Q: What is the target, and where does the binder sit?

A: It is a bacterial enzyme, 6-carboxy-5,6,7,8-tetrahydropterin synthase. An antibody Fv is modelled against a mostly helical patch and its adjoining loops. All structures and binding outcomes here are computed, not measured.

Q: The target sequence is: MNGLNHLRSTVVYKISATVSFAAAHNLRGYEGACEQLHGHNWLVKATLATEKLNTVGIAYDFKKLKQKLNDIIDRFDHQFLNQIPPFDQQLNPTSENLAHYIFTELAKKLPPHIQVFSIEVGESHKYTATYQP

The starting Fv is: VH: DVQLQESGPSLVKPSQTLSLTCSVTGDSISRRVWSWIRKFPGNRLEYMGYVYTEDIIYYNPSLKSRISITRDTSKNQYYLDLNSVTTEDTATYYCANYLGDYWGQGTLVTVSA VL: DIVLTQSPATLSVTPGNSVSLSCRASQSILRDLHWYQQKSHESPRLLIKYANELESGIPSRFRGRGRGTRFRLSINSVETEDFGMYFCQQSFLDPDTFGGGTKLEIK

Computed backbone of the complex, before any changes:
């Protein structure tokens, strides 16, 4: 009667929010149009994961998530990314590198029971890069 | 009821490697960014670095590649190695979650001949 | 590195009075400034994150404010348990840095 049933899986809740910023960049050492300075409306989607809900049944407050994302990206808004750390030296401000950076910075800002699941960064809705470890 | 405990030697000779362990209970270390911070005599705090995943590790450039921070999720521990210590590395060493409420009690490490 | 300058170095106060502690950054850090208390023989205790977000379990007499380069921690009606060291930390640019501290002591 208590045979080899699998251990009960804990339910994982995921929530996401999208924020945007406008910034210019170029890709150092790239052959092509992307080496010239150009601007985008960058889209950033963060997905969080947790096994816990609070007493009112929410995983994490969406306002808090958007605030933390904006705290990370506000340094880039209306800027030339190649002049803003960590992109002001050798690291190119690609969608991939932005996703990795934002993932790291968001993970540093979240409470202990909330994990960053993924960060998706796009220069448009059509093309995105995702960092998910 | 997350708890952190530093362990390791309290006395290290110059030029040796300082090795400390942070043991974490009450939560999985895979869920957080974990820091090492030290406090020198005279109340100066220095942020040494953090580990989150094997791909997300940071070391303070002031430590000039002498530092290594690693983790072992199966033991729920993370580690500090600081090579080639001098008397200027004498400090109280803390493990802590990054920007969080959970700190170890701290361990005083004296570097002396 | 971003330098955080805390003032005054020592602040003497009679319990019941209010105080304000200052932290100034060498460049704008937006609101990425955090406050810790450390009493003798204890580990640091996080009071406030991101300039003004009071941590759970911290008395409401603690209040933070500021943005950019100038930040303050206020303690309304100081209690005897509030005496100790106070540090600010910035998380805007790696490496994180700490201020030199303000010692809050009984007058």
């Amino acid at each position: 009667m208590n045979g080899l049933n699998h251990l009960r899986s804990t339910v994982v809740y995921k929530i996401s929010a999208t924020v945007s910023f406008a910034a210019a960049h170029n890709l150092r050492g790239y052959e092509g149009a992307c080496e010239q300075l150009h601007g985008h409306n960058w889209l950033v989607k963060a997905t969080l994961a947790t096994e816990k809900l609070n007493t009112v049944g929410i995983a994490y407050d969406f306002k808090k998530l958007k605030q933390k994302l904006n705290d990370i990206i506000d340094r880039f808004d209306h800027q030339f990314l190649n002049q803003i750390p960590p992109f002001d030296q050798q690291l190119n401000p690609t969608s991939e590198n932005l996703a990795h950076y934002i993932f790291t910075e968001l993970a540093k800002k979240l409470p202990p029971h909330i994990q960053v699941f993924s960060i998706e960064v796009g220069e448009s809705h059509k093309y995105t890069a995702t960092y998910q470890p | 009821d997350v708890q952190l405990q530093e362990s390791g030697p309290s006395l290290v000779k110059p030029s040796q490697t300082l090795s400390l362990t942070c043991s974490v209970t009450g939560d999985s270390i895979s869920r957080r960014v974990w820091s090492w911070i030290r406090k020198f005599p005279g109340n100066r705090l220095e942020y040494m670095g953090y580990v989150y995943t094997e791909d997300i590790i940071y070391y303070n450039p002031s430590l000039k590649s002498r530092i290594s921070i690693t983790r072992d999720t199966s033991k729920n521990q993370y580690y500090l190695d600081l090579n080639s210590v001098t008397t200027e590395d004498t400090a109280t060493y803390y493990c802590a979650n990054y920007l969080g409420d959970y700190w170890g009690q701290g361990t005083l490490v004296t570097v002396s001949a | 590195d971003i330098v955080l300058t805390q003032s005054p170095a020592t602040l003497s106060v009679t319990p019941g009075n209010s105080v304000s502690l200052s932290c100034r950054a060498s460049q704008s850090i937006l609101r990425d400034l955090h406050w810790y208390q450390q009493k003798s023989h204890e580990s640091p205790r996080l009071l406030i994150k991101y300039a003004n977000e009071l941590e759970s379990g911290i008395p409401s007499r603690f209040r933070g404010r500021g943005r950019g380069t100038r930040f303050r921690l206020s303690i309304n009606s100081v209690e005897t348990e509030d005496f100790g060291m106070y540090f600010c930390q910035q998380s805007f640019l790696d490496p994180d840095t700490f201020g030199g501290g303000t010692k809050l002591e009984i007058k």

How are residues named?

A: Numbering runs sequentially along each chain, not by an antibody scheme. Binder residues are marked heavy or light, and the rest are the target's. Each trial is compared with the parent sequence, the best design so far.

Q: Would the heavy R32H+Y52W variant outcompete the parent sequence?

A: No, it is predicted to lose badly. In the parent, heavy Arg32 rests on Pro112, and heavy Tyr52 on Phe103 and Ala107. The variant cannot be placed reliably. Tryptophan may be too bulky here, but neither change can be blamed alone.

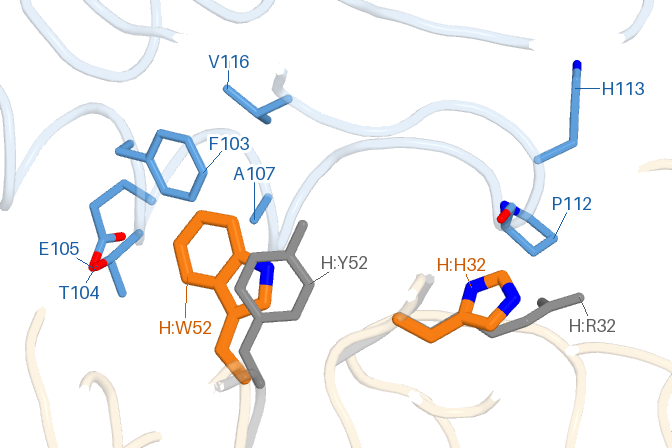
Heavy R32H+Y52W overlaid on the parent pose near target Phe103, Ala107 and Pro112, with old side chains gray, new ones orange and target residues blue. In every panel, a dashed line is a polar contact in that particular model; only those that persist from model to model count as bonds in the text.

Q: Could heavy Y98P boost affinity for the target?

A: No, predicted binding drops sharply. Heavy Tyr98, in CDR-H3, lies against Lys108, and with proline no dependable pose emerges. Proline probably removes a broad surface for the lysine's hydrocarbon stem and may distort the loop.

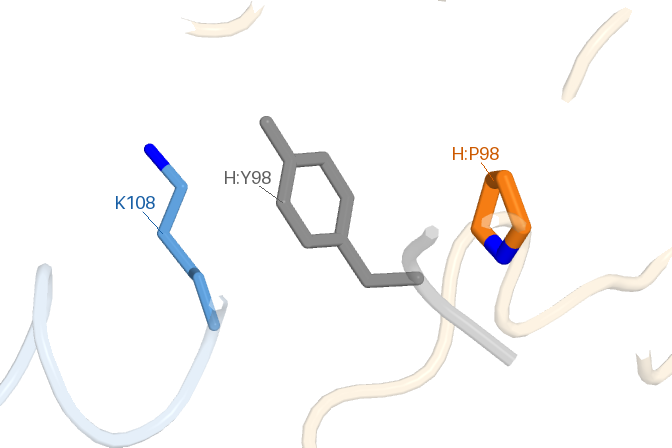
Heavy Y98P overlaid on the parent pose beside target Lys108.

Q: Briefly, how does heavy L99K + light D32E change binding?

A: It boosts predicted binding, and both changes enter the parent sequence. Light Asp32 formed a salt bridge with Lys109 but sat near the like-charged Asp71. Glutamate keeps the bridge without that close approach. Heavy Leu99 only grazed Lys108, and lysine brushes Lys108 through Pro111.

Elsewhere, heavy Tyr52 gains a hydrogen bond to Gln115 and heavy Asp55 a backbone hydrogen bond to His100, while light Tyr50 stops packing against Lys109. Reduced repulsion may help, but neither change is tested alone.

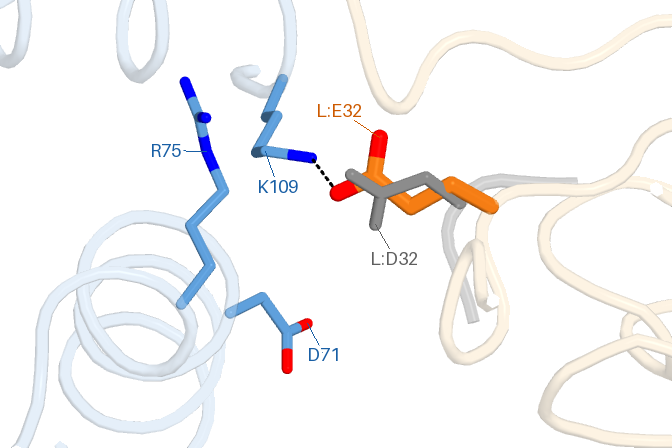
Light D32E with target Asp71, Arg75 and Lys109.

Q: What does heavy D101E do to binding?

A: It enhances modelled binding and is carried forward. Neither aspartate nor the longer glutamate touches the target steadily from this CDR-H3 position, so the contacts don't explain the gain.

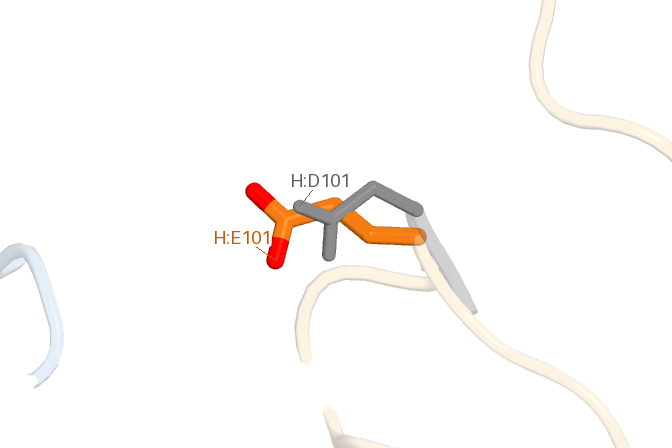
Heavy D101E, with no target residue close enough to draw.

Q: Would heavy Y98W outcompete the parent sequence?

A: No, it is expected to lose by a wide margin. Tryptophan lies against Lys108 as tyrosine did, and heavy Lys99 gains contact with Lys109, but heavy Asp55 loses its bond to His100. The larger ring may shift the fit, so being aromatic seems insufficient here.

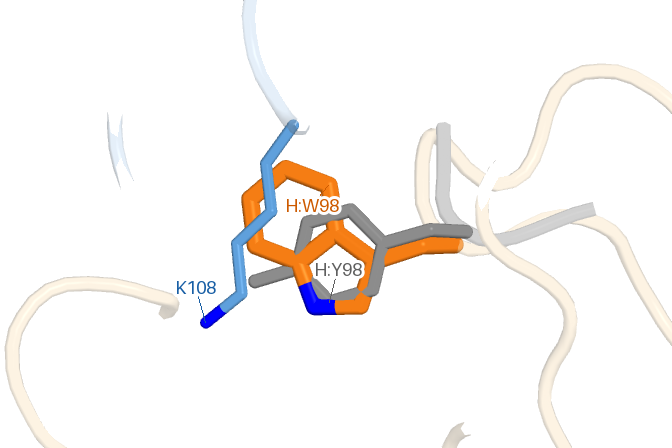
Heavy Y98W beside target Lys108.

Q: Could light L93R strengthen binding?

A: No, computed binding is much weaker. Arginine keeps leucine's contact with Pro85 and adds a salt bridge to Asp88. Light Arg67 also pairs with Asp74, and light Phe92 gains a backbone hydrogen bond to Arg75. Heavy Asp55 again loses its bond to His100, but that hardly explains so large a fall. Extra salt bridges do not guarantee a better design.

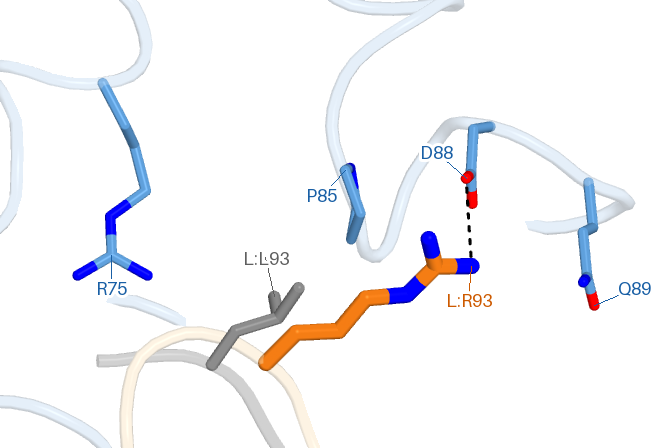
Light L93R with target Arg75, Pro85 and Asp88.

Q: How does heavy Y50I+D55P change binding?

A: It severely erodes predicted binding. In the parent's CDR-H2, heavy Tyr50 covers Thr104 and Lys108, while heavy Asp55 bonds to His100. The variant has no trustworthy placement. The missing ring, a backbone constrained by proline, or both could be responsible.

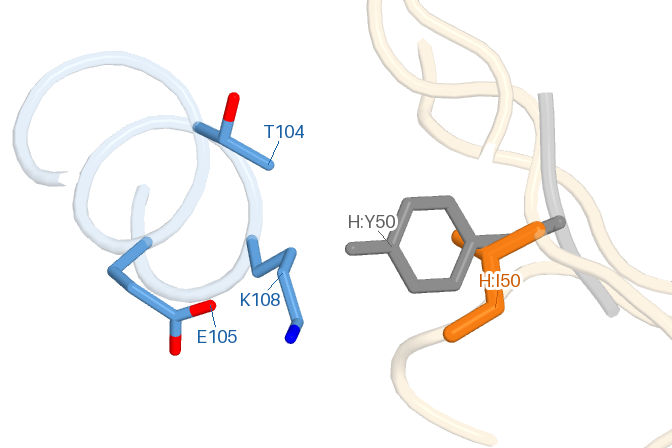
Heavy Y50I overlaid on the parent pose near target Thr104, Glu105 and Lys108.

Q: Explain what heavy Y52F does to binding.

A: It greatly impairs modelled binding. Heavy Tyr52 touches Ala107 and hydrogen-bonds to Gln115, whereas phenylalanine leaves the pose uncertain. Only the hydroxyl is removed, so that group appears to matter, though not necessarily through this particular bond.

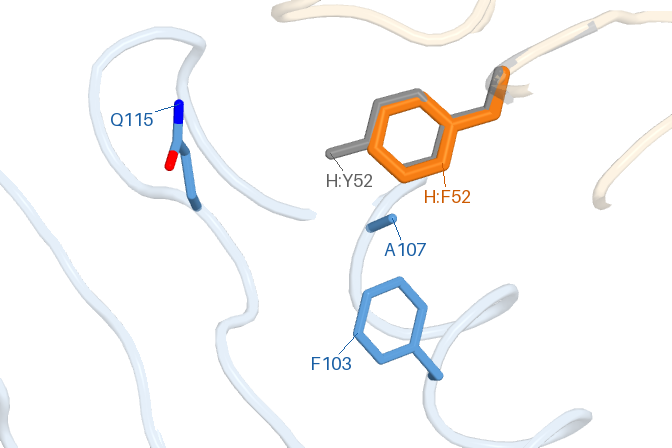
Heavy Y52F with target Phe103, Ala107 and Gln115.

Q: Would heavy V33F outcompete the parent sequence?

A: Yes, it is predicted to, and it becomes the new parent. In this CDR-H1 position valine packed only against Lys108, while phenylalanine spans Thr104, Ala107 and Lys108. The ring plausibly fills space over neighbouring turns of the helix.

Light Leu30 also gains contact with Asp71. Heavy Tyr52 loses its Ala107 contact and its Gln115 bond, so that bond seems dispensable, at least in this design.

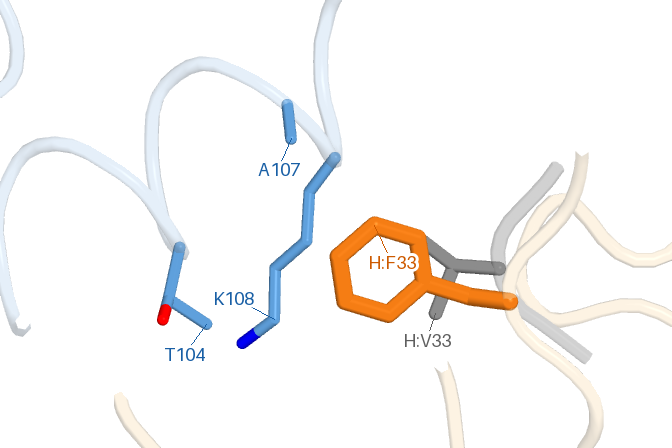
Heavy V33F with target Thr104, Ala107 and Lys108.

Q: Could heavy K99E + light F92Y boost affinity?

A: No, the pair is expected to reduce it. In the current parent, heavy Lys99 hydrogen-bonds to the backbone of Leu110, and light Phe92 leans on Arg75. Glutamate merely skims Lys108 and Leu110, and tyrosine scarcely reaches Asp71 and Arg75. A carboxylate cannot donate a hydrogen bond as lysine can, but the lost ring packing may matter too.

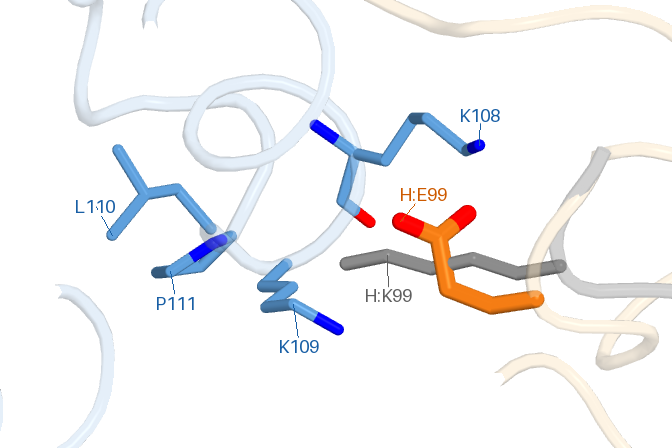
Heavy K99E with target Lys108, Lys109, Leu110 and Pro111.

Q: Briefly, how does heavy Y52K change binding?

A: It erodes computed binding drastically. Heavy Tyr52 now only brushes Phe103 and Ala107, yet lysine yields no reliable complex. Such faint contacts don't explain the loss. Since phenylalanine also fares badly, tyrosine may help shape the loop or support its neighbours.

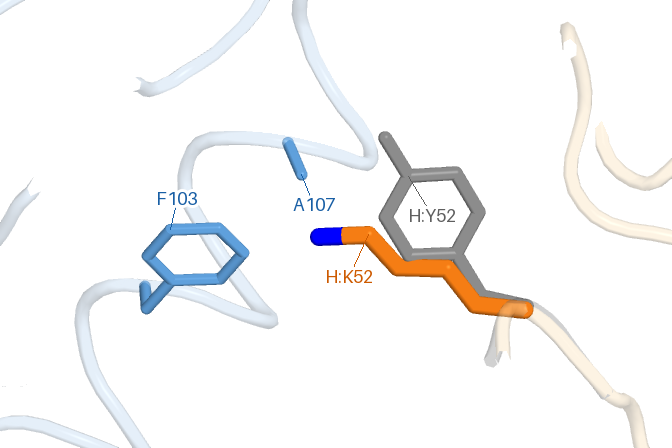
Heavy Y52K overlaid on the parent pose near target Phe103 and Ala107.

Q: What does heavy Y50P do to binding?

A: It strongly impairs predicted binding. Heavy Tyr50 lies against Thr104 and Lys108 and by now also hydrogen-bonds to that lysine. With proline, the binder cannot be positioned with confidence. Proline offers neither an aromatic face nor a hydroxyl, and may also disturb the backbone.

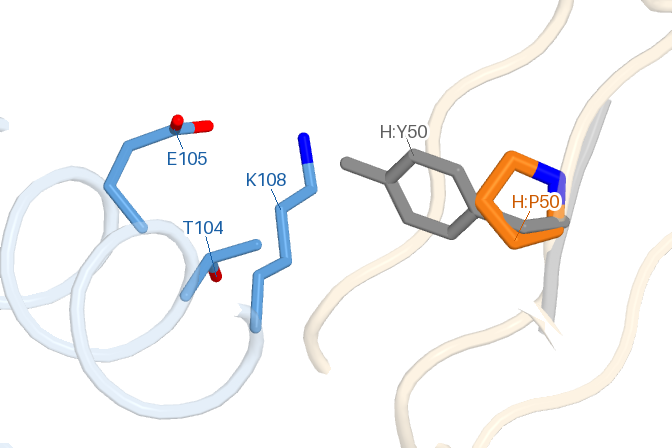
Heavy Y50P overlaid on the parent pose near target Thr104, Glu105 and Lys108.

Q: Would heavy I56L+Y98E outcompete the parent sequence?

A: No, it is predicted to fall far behind. Heavy Ile56 sits against Phe103 and Thr104, and heavy Tyr98 against Lys108, but the variant finds no convincing pose. The earlier replacements of heavy Tyr98 make its loss the likelier cause, even though glutamate could attract a lysine. Leucine's share is unknown.

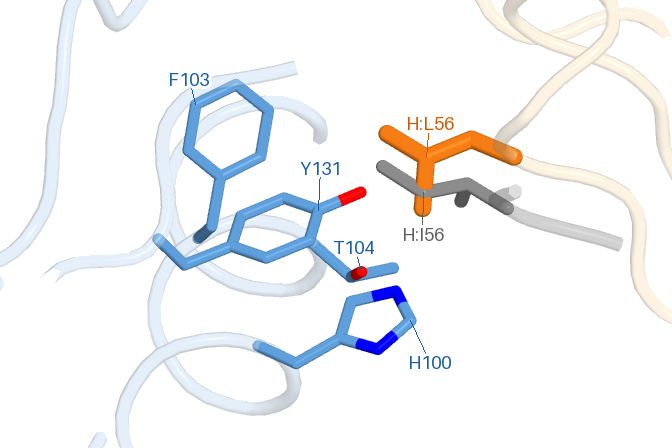
Heavy I56L with target His100, Phe103, Thr104 and Tyr131.

Q: Could light L30Q strengthen binding?

A: No, predicted binding stays about level, and the parent is kept. Leucine rests against Asp71, which glutamine only grazes. Heavy Tyr52 regains contact with Ala107 while heavy Tyr50 loses its packing on Thr104. Either these shifts offset each other or they count for little.

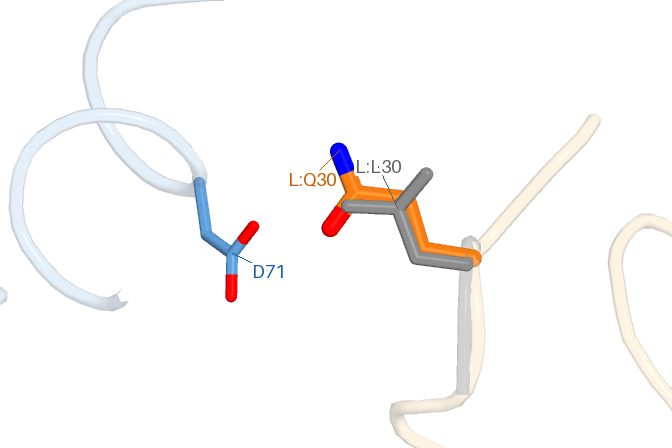
Light L30Q beside target Asp71.

Q: How does heavy I56V change binding?

A: It leaves modelled binding much as it is, so isoleucine stays. Valine keeps the contacts with Phe103 and Thor104, and heavy Tyr52 settles against Phe103. A smaller side chain with the same branching near the backbone apparently suffices.

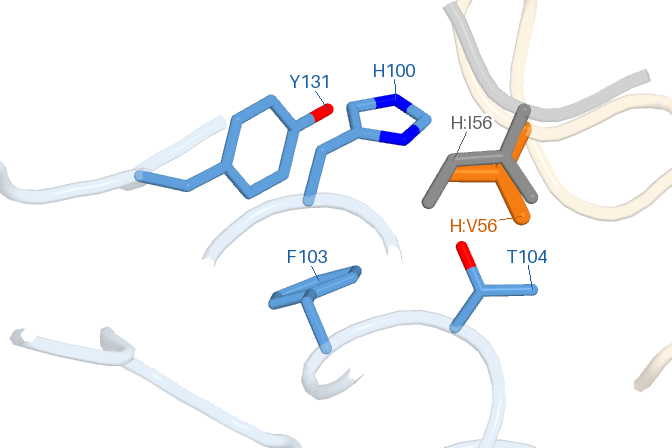
Heavy I56V with target His100, Phe103, Thr104 and Tyr131.

Q: Which design is best overall?

A: The one carrying heavy V33F+L99K+D101E and light D32E, which is predicted to bind far better than the start, in a confidently modelled pose.

Its sequence is: VH: DVQLQESGPSLVKPSQTLSLTCSVTGDSISRRFWSWIRKFPGNRLEYMGYVYTEDIIYYNPSLKSRISITRDTSKNQYYLDLNSVTTEDTATYYCANYKGEYWGQGTLVTVSA VL: DIVLTQSPATLSVTPGNSVSLSCRASQSILRELHWYQQKSHESPRLLIKYANELESGIPSRFRGRGRGTRFRLSINSVETEDFGMYFCQQSFLDPDTFGGGTKLEIK

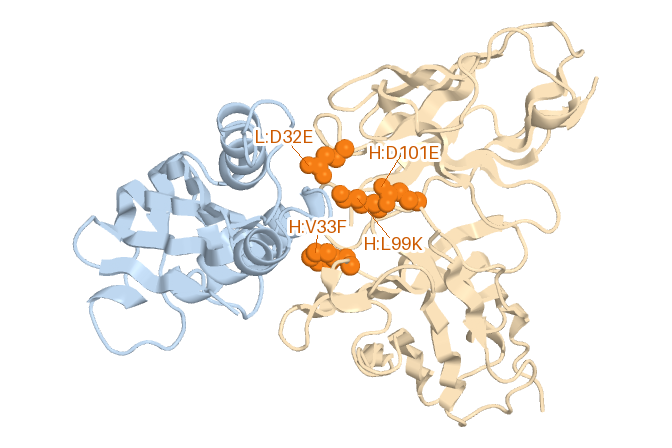
The whole final complex, target pale blue and binder pale orange, with side chains that differ from the start as orange spheres.

Q: What does this target want from a binder?

A: The predictions favor aromatic packing on the helix bearing Thr104, Ala107 and Lys108. Heavy Phe33, heavy Tyr50 and heavy Tyr98 gather around Lys108, and light Asp94 pairs with its charge. Beside them, heavy position 56 suits isoleucine or valine against Phe103, and heavy position 52 does best as tyrosine despite little direct contact.

Around that core, the favored design has light Glu32 bridging to Lys109 clear of Asp71, heavy Lys99 bonding to the Leu110 backbone, and heavy Asp55 bonding to His100. Light Phe92 rests on Arg75 and heavy Arg32 on Pro112, though changes at these five positions come only in pairs. Heavy Glu101 helps for no visible reason.

The predictions disfavor replacing the tyrosines at heavy 50, 52 and 98, even with another aromatic at 52 or 98. They also argue against proline at heavy 50 or 98, and against arginine at light 93 despite its added salt bridge.